Target, a bacterial O-methyltransferase: MARYDGKLLFKLIVDNNYKNAVEIGTSTGHSGIWIAWALSKTGGKLITFEIDERRYRQALENFKAAGLSDYVEARLGNARELVPKLKGEYDFVFSDADKNWYTNYFKVMAPKLKIGGCFTAHNISKHGGYYGTGEFLHYVESLPNFKTSVDDGGGGVSISYKTAKP

Starting design, a 75-residue minibinder: DDDDDDDDDDDAKERAIEEGMEFLIEFLFQVQEREDEDGSSLTPEERRAALRSALKEFLAKKGMTLDQFFKEMPR

Backbone model:
């Protein structure tokens, strides 16, 4: 993950005072640390999902080394099964796993997102996507209750702000 | 505009914390990427010790200790 993208996520959270974040795809915790660090400033918390036990355990060690464990609830398991079971309301989502499911994750999370919250996705390109990312981008850009942009400064991040109820 | 307050010390401290955090992040994930075919990867204890040593040296140049850095982090 490029430093630019980490700073972008950090700034989105701090500037919007987001507090209830979800990350889909913890990996070893790189983006999770940027997000959790921002949440330490807003007084918020991150729920993050990782399917691979080795990466999950490495991420826990990295959150601890960064002093950010209190801002992260990492969950081991298949996000396709776990994300639909999330209850409550959120204001920030970062989707960075299972690119064929970005649209599915968006559809599950959008009803749980506050007005003014945002759904972000990694590795999005305006000039054609990798598997599923182009379809995802066209889908979210078609929605009247979201305003979507793409920040190409790093690896490509789509940012979809919820502006109204459906 | 330029503020006329006595906040210069707080700004310098905030900047040192931010630079320390960026250094920590770079250290954690650059070490991980250098896992090439070297094969002689550090143990978790060795990795934590290397991080703390490098971060301590970096922060010292900013006039900050490890204890101050982790205490100044929001809880």
């Amino acid at each position: 993950m490029a430093r630019y993208d980490g700073k972008l996520l950090f700034k989105l959270i701090v500037d919007n005072n987001y507090k209830n974040a979800v990350e889909i795809g913890t990996s070893t915790g790189h983006s999770g640390i940027w997000i959790a660090w921002a949440l330490s400033k807003t007084g918020g918390k991150l729920i993050t999902f990782e399917i691979d036990e080795r990466r999950y355990r490495q991420a826990l060690e990295n959150f601890k080394a960064a002093g950010l464990s209190d801002y992260v609830e990492a969950r081991l398991g298949n996000a396709r099964e776990l994300v639909p079971k999330l209850k409550g309301e959120y204001d920030f989502v970062f989707s960075d796993a299972d690119k064929n499911w970005y649209t599915n994750y968006f559809k599950v999370m959008a009803p749980k997102l506050k007005i003014g919250g945002c759904f972000t996705a990694h590795n999005i390109s305006k000039h054609g996507g990798y598997y599923g990312t182009g379809e995802f981008l066209h889908y979210v850009e078609s929605l009247p209750n979201f305003k979507t942009s793409v920040d190409d400064g790093g690896g490509g991040v789509s940012i979809s702000y919820k502006t109204a109820k459906p | 505009d330029d503020d006329d307050d006595d906040d210069d010390d707080d700004d310098a401290k905030e900047r040192a914390i931010e630079e320390g955090m960026e250094f920590l992040i770079e250290f954690l994930f650059q070490v991980q990427e250098r896992e090439d075919e070297d094969g002689s990867s550090l143990t978790p204890e060795e990795r934590r010790a290397a991080l703390r040593s490098a971060l301590k040296e970096f922060l010292a140049k900013k006039g900050m200790t490890l204890d101050q850095f982790f205490k100044e982090m929001p809880r």

The site was largely helical, with an aromatic and aliphatic patch (target H30, I33, W34, W37, A65, A66 and L68) accompanied by charged residues (R3, K7, K41 and E61) and a loop at T28 and G29. The binder presented mainly its first helix. All complexes were modeled, and all binding outcomes are predictions rather than measurements. Each variant was made from, and compared with, the best design so far, called the template.

The first swap, E26→D, shortened a helix 1 side chain that formed a salt bridge with target R3. It was predicted to be neutral, and the template was unchanged. Aspartate kept the bridge, suggesting that the flexible arginine could accommodate either acid.

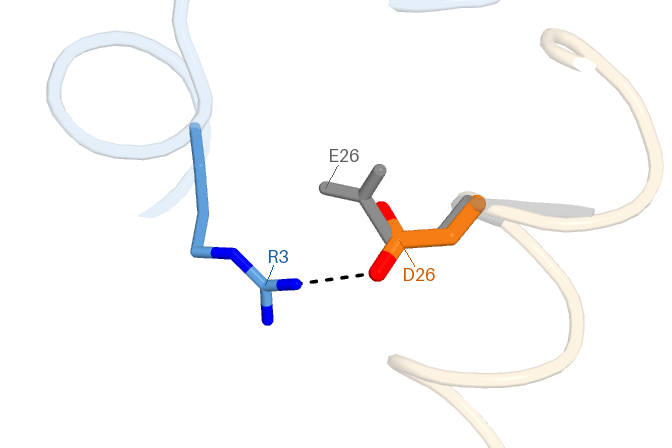
E26→D beside target R3, with the old side chain in gray, the new in orange and target residues in blue. Dashes in these pictures mark polar contacts in a single prediction; the description keeps to bonds found in a majority of the models.

M21→L + E22→S + L24→G altered helix 1, where M21 lay against target W37 and L68, E22 paired with target K7 and touched W34 and W37, and L24 met target A66. The set was predicted to be strongly deleterious and was dropped. No reliable binding geometry emerged. Lost side-chain surface and a helix-weakening glycine were plausible causes, but the swaps could not be separated.

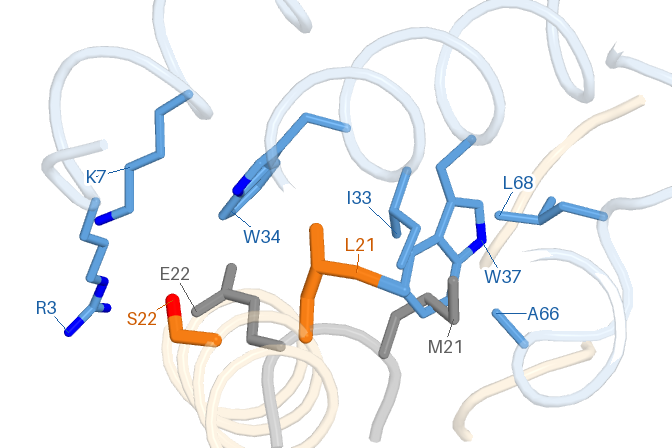
M21→L and E22→S near target K7, W34, W37 and L68.

L28→M replaced a helix 1 leucine that only grazed target I33, N62 and A65. By the model, this variant was more likely to bind, and it became the template. Methionine settled against I33 and N62, and binder R47 gained a hydrogen bond to target Q58. The longer, unbranched chain probably reached a surface that leucine could not fill.

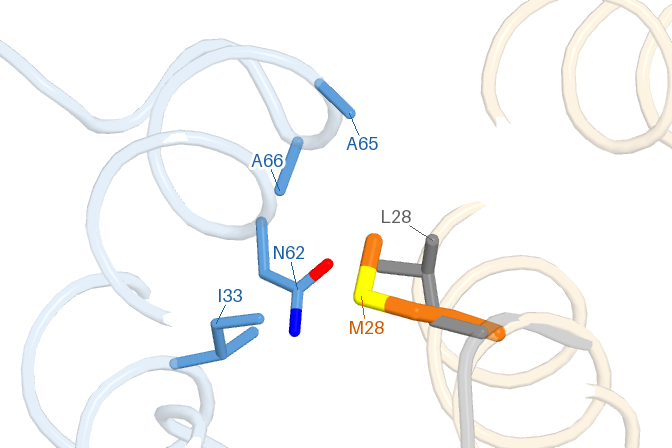
L28→M among target I33, N62, A65 and A66.

E18→L changed a helix 1 glutamate resting on target W37. The swap was predicted to be very harmful and was discarded. Leucine still touched W37, while binder E22 lost contact with that ring. These small differences did not explain so large an effect.

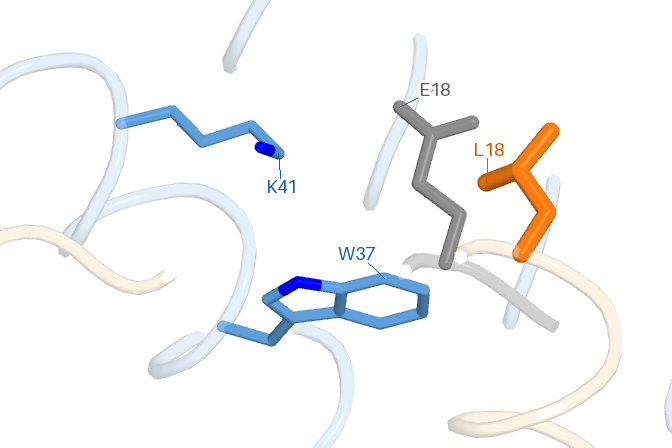
E18→L beside target W37 and K41.

P74→T affected the binder's C-terminal loop, where proline touched target S40. It was predicted to be beneficial and was carried forward. Threonine contacted both S40 and Y71. Binder M73 gained a backbone hydrogen bond to target W37, binder I25 reached target H30 and binder F70 reached target A66, although binder E18 and E22 left W37. Removing the proline ring may have freed the tail to lie closer.

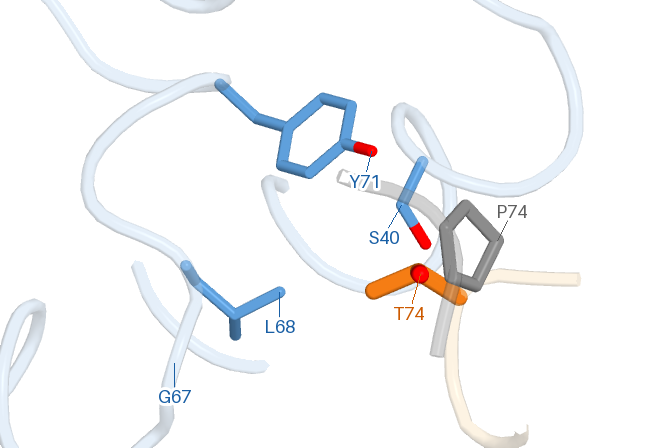
P74→T near target S40, G67, L68 and Y71.

In M21→R, the helix 1 methionine lying on target W37 took on a positive charge. The variant was far less likely to bind, by the model, and was set aside. Arginine still met W37, but neighboring contacts shifted: binder I25 moved from target H30 toward W37, and binder F70 lost target A66 and G67. A charged group was probably costly to bury in this nonpolar patch.

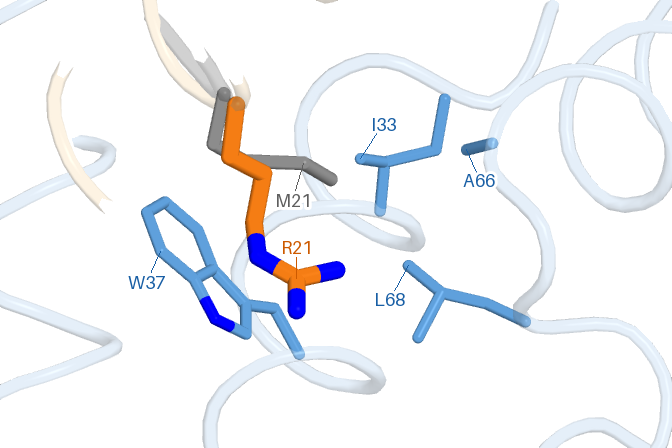
M21→R among target I33, W37, A66 and L68.

L24→Y enlarged the helix 1 residue touching target A66. It was predicted to be harmless but no improvement, so leucine stayed. Tyrosine lay against target A65 and hydrogen-bonded to its backbone, while binder I25 and F70 lost target H30 and A66, respectively. Gains and losses may have canceled.

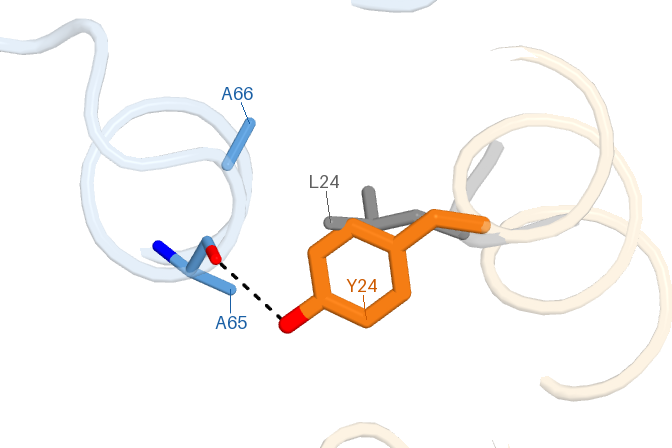
L24→Y beside target A65 and A66.

R75→Q changed the terminal residue, whose backbone hydrogen-bonded to target K41. The predicted effect was neutral, and arginine was retained. Glutamine made the same bond, as expected for an interaction that did not use the side chain.

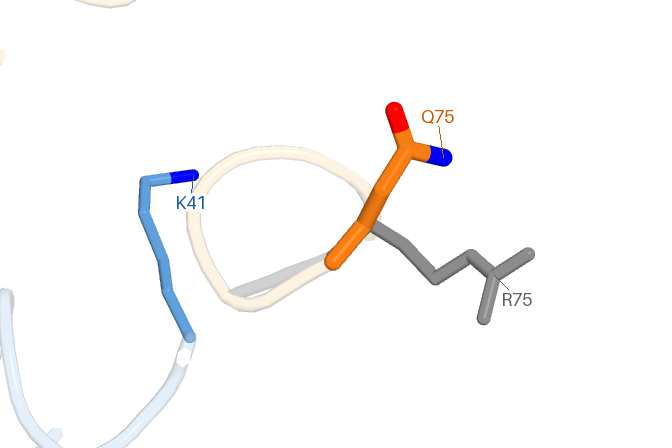
R75→Q beside target K41.

The next variant was E22→V + D36→E + R48→A. In helix 1, E22 bridged to target K7 and touched W34, whereas D36 had no persistent partner; in helix 2, R48 bridged to target E61. The combination was predicted to be helpful and became the template. Valine rested on target R3 and W34, binder E18 regained target W37, and neither binder E36 nor A48 held a lasting contact. Both salt bridges were thus dispensable in this setting. A compact nonpolar group may have suited W34, though no swap was tested alone.

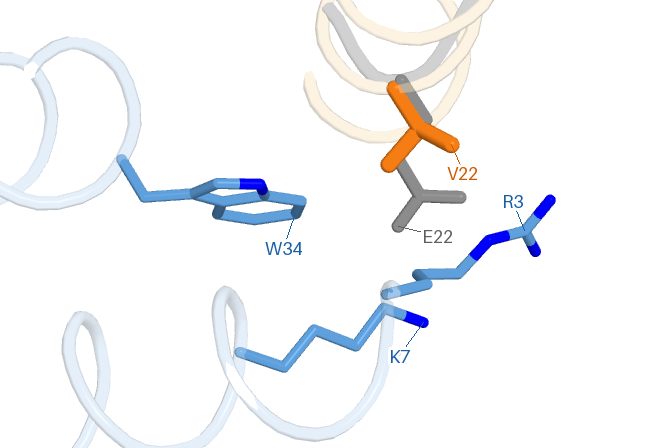
E22→V near target R3, K7 and W34.

I25→Y + L51→M + F70→T spanned all three helices. I25 had been seated among target H30, I33 and W34, L51 against A65, and F70 against A66 and G67. Together the swaps were predicted to be highly deleterious, and none was kept. Tyrosine touched target A2 and H30 but not I33 or W34, methionine shifted to N62, and threonine disengaged. Binder F29 also lost target T28 and I33. An oversized residue at 25 and an undersized one at 70 could both have disturbed the fit.

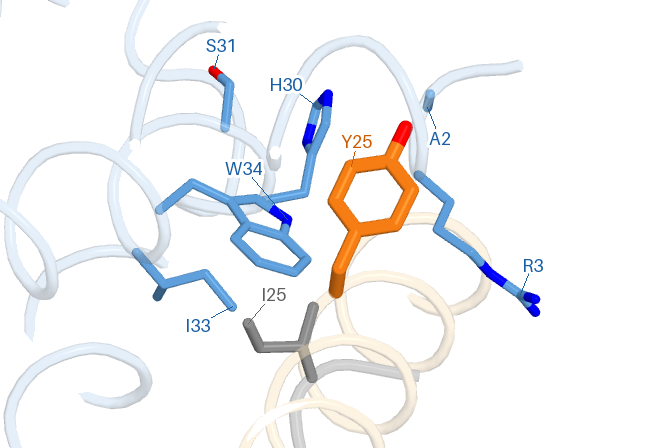
I25→Y near target A2, H30, I33 and W34.

V22→I + M28→P + P44→V replaced two helix 1 residues, which touched target R3 and W34 (V22) and I33 and N62 (M28), and a helix 2 proline against target E61. By the model, binding became much less likely, and the template stood. The variant could not be placed on the target with confidence. Proline, which breaks helical hydrogen bonding, was the likeliest cause at position 28, but was not isolated.

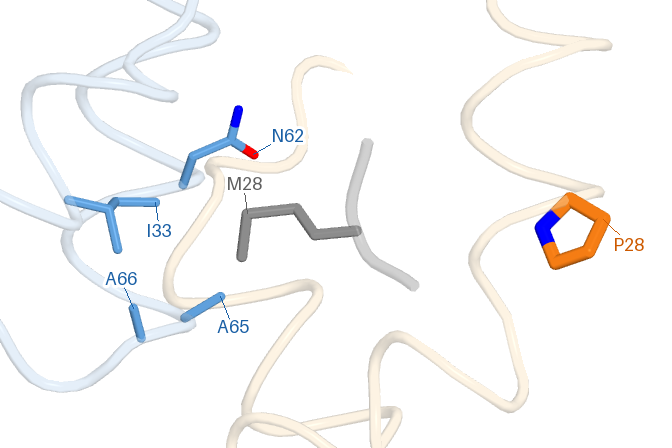
M28→P, overlaid on the template's pose, with target I33, N62, A65 and A66.

E26→D was tried again on the newer template, where glutamate still paired with target R3. Once more it was predicted to be neutral and was not adopted. The salt bridge persisted, consistent with tolerance of either chain length.

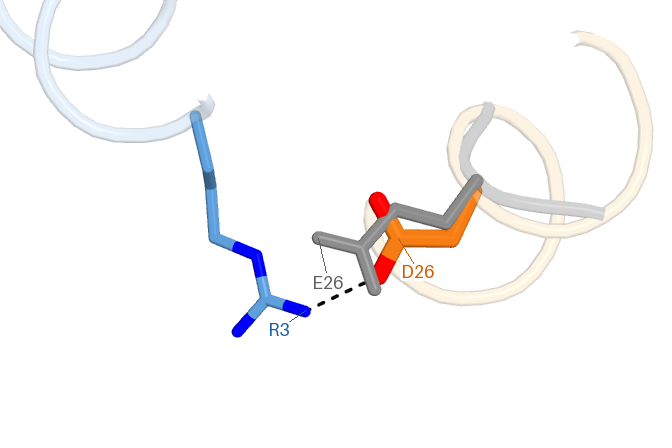
E26→D beside target R3.

R47→N shortened a helix 2 residue that hydrogen-bonded to target Q58 and formed a salt bridge with E61. This swap was predicted to be harmful, so arginine remained. Asparagine kept the bond to Q58 but lost the bridge. Binder E35 gained a bridge to target R54, while binder F29 lost target T28 and I33 and binder T74 lost target Y71. Arginine's reach and charge probably helped hold the binder in register.

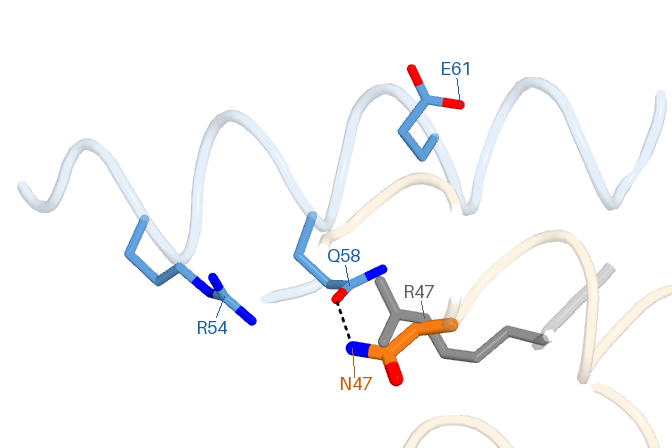
R47→N near target R54, Q58 and E61.

E18→D + F29→Q + E72→Y involved two helix 1 residues, E18 on target W37 and F29 across target T28, G29, H30 and I33, along with helix 3 E72, which only brushed target K41. The variant was less likely to bind, by the model, and was dropped. Aspartate and tyrosine kept their predecessors' contacts, but glutamine touched only H30. Binder I25 lost H30, and binder F70 and M73 lost target G67. Removal of the broad phenyl ring may have contributed most, although the other swaps could not be excluded.

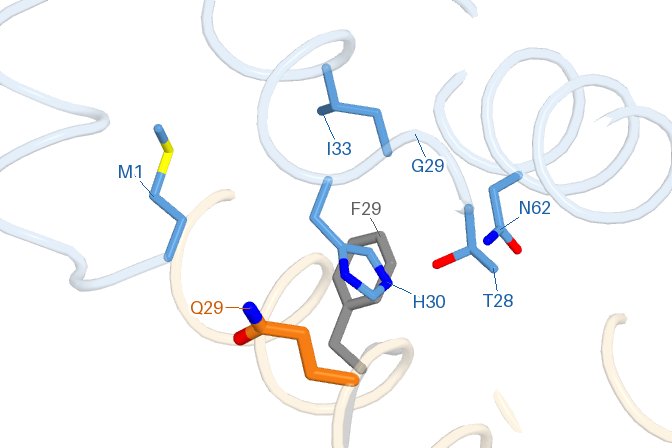
F29→Q near target T28, G29, H30 and I33.

In M28→F + Q32→E + R47→M, the original residues had contacted target I33 and N62 (M28), hydrogen-bonded to target T28 (Q32), and engaged target Q58 and E61 (R47). The predicted effect was severely deleterious, and the set was rejected. Phenylalanine added contact with target A65 and glutamate kept the bond to T28, but methionine at 47 merely skimmed Q58. Binder F29 lost target T28 and I33, as it had with R47→N, and binder E18 lost target W37. Losing the arginine probably contributed, perhaps compounded by crowding at position 28.

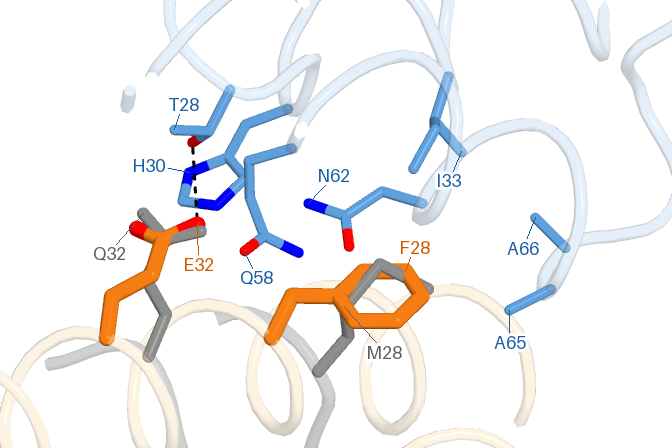
M28→F and Q32→E near target T28, I33, N62 and A65.

Q68→E added a charge at a helix 3 position with no lasting target contact. It was predicted to be harmless, without benefit, and was not retained. Glutamate likewise found no partner, presumably because it faced solvent.

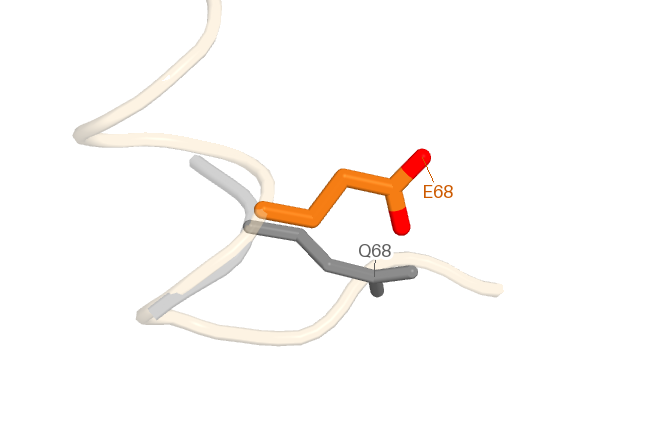
Q68→E, with no target residue close enough to be drawn.

The best design carried L28→M + P74→T + E22→V + D36→E + R48→A. It had a confidently modeled interface and was predicted to be far more likely to bind than the starting design.

Final sequence: DDDDDDDDDDDAKERAIEEGMVFLIEFMFQVQEREEEDGSSLTPEERAAALRSALKEFLAKKGMTLDQFFKEMTR

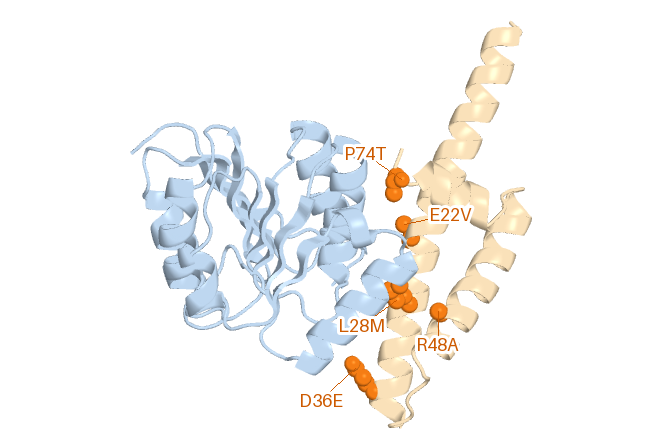
The final complex, with the target in pale blue, the binder in pale orange and side chains differing from the start as orange spheres.

Overall, the predictions favored a largely nonpolar helix 1 face: binder M21 on target W37, a compact V22 at W34, I25 among H30, I33 and W34, a flexible M28 at I33 and N62, and an aromatic F29 beside the T28 loop. Support for positions 22, 25 and 29 came only from combined swaps. Around this core, they favored glutamate over leucine at binder position 18, a long positive side chain at 47 for target Q58 and E61, and threonine over proline at 74, with binder F70 covering target A66 and G67. Binder positions 24, 26, 68 and 75 tolerated the single swaps tried. The predictions argued against arginine at 21 and an uncharged residue at 47 and, less directly, against glycine or proline within helix 1 and aromatic bulk at 25 or 28.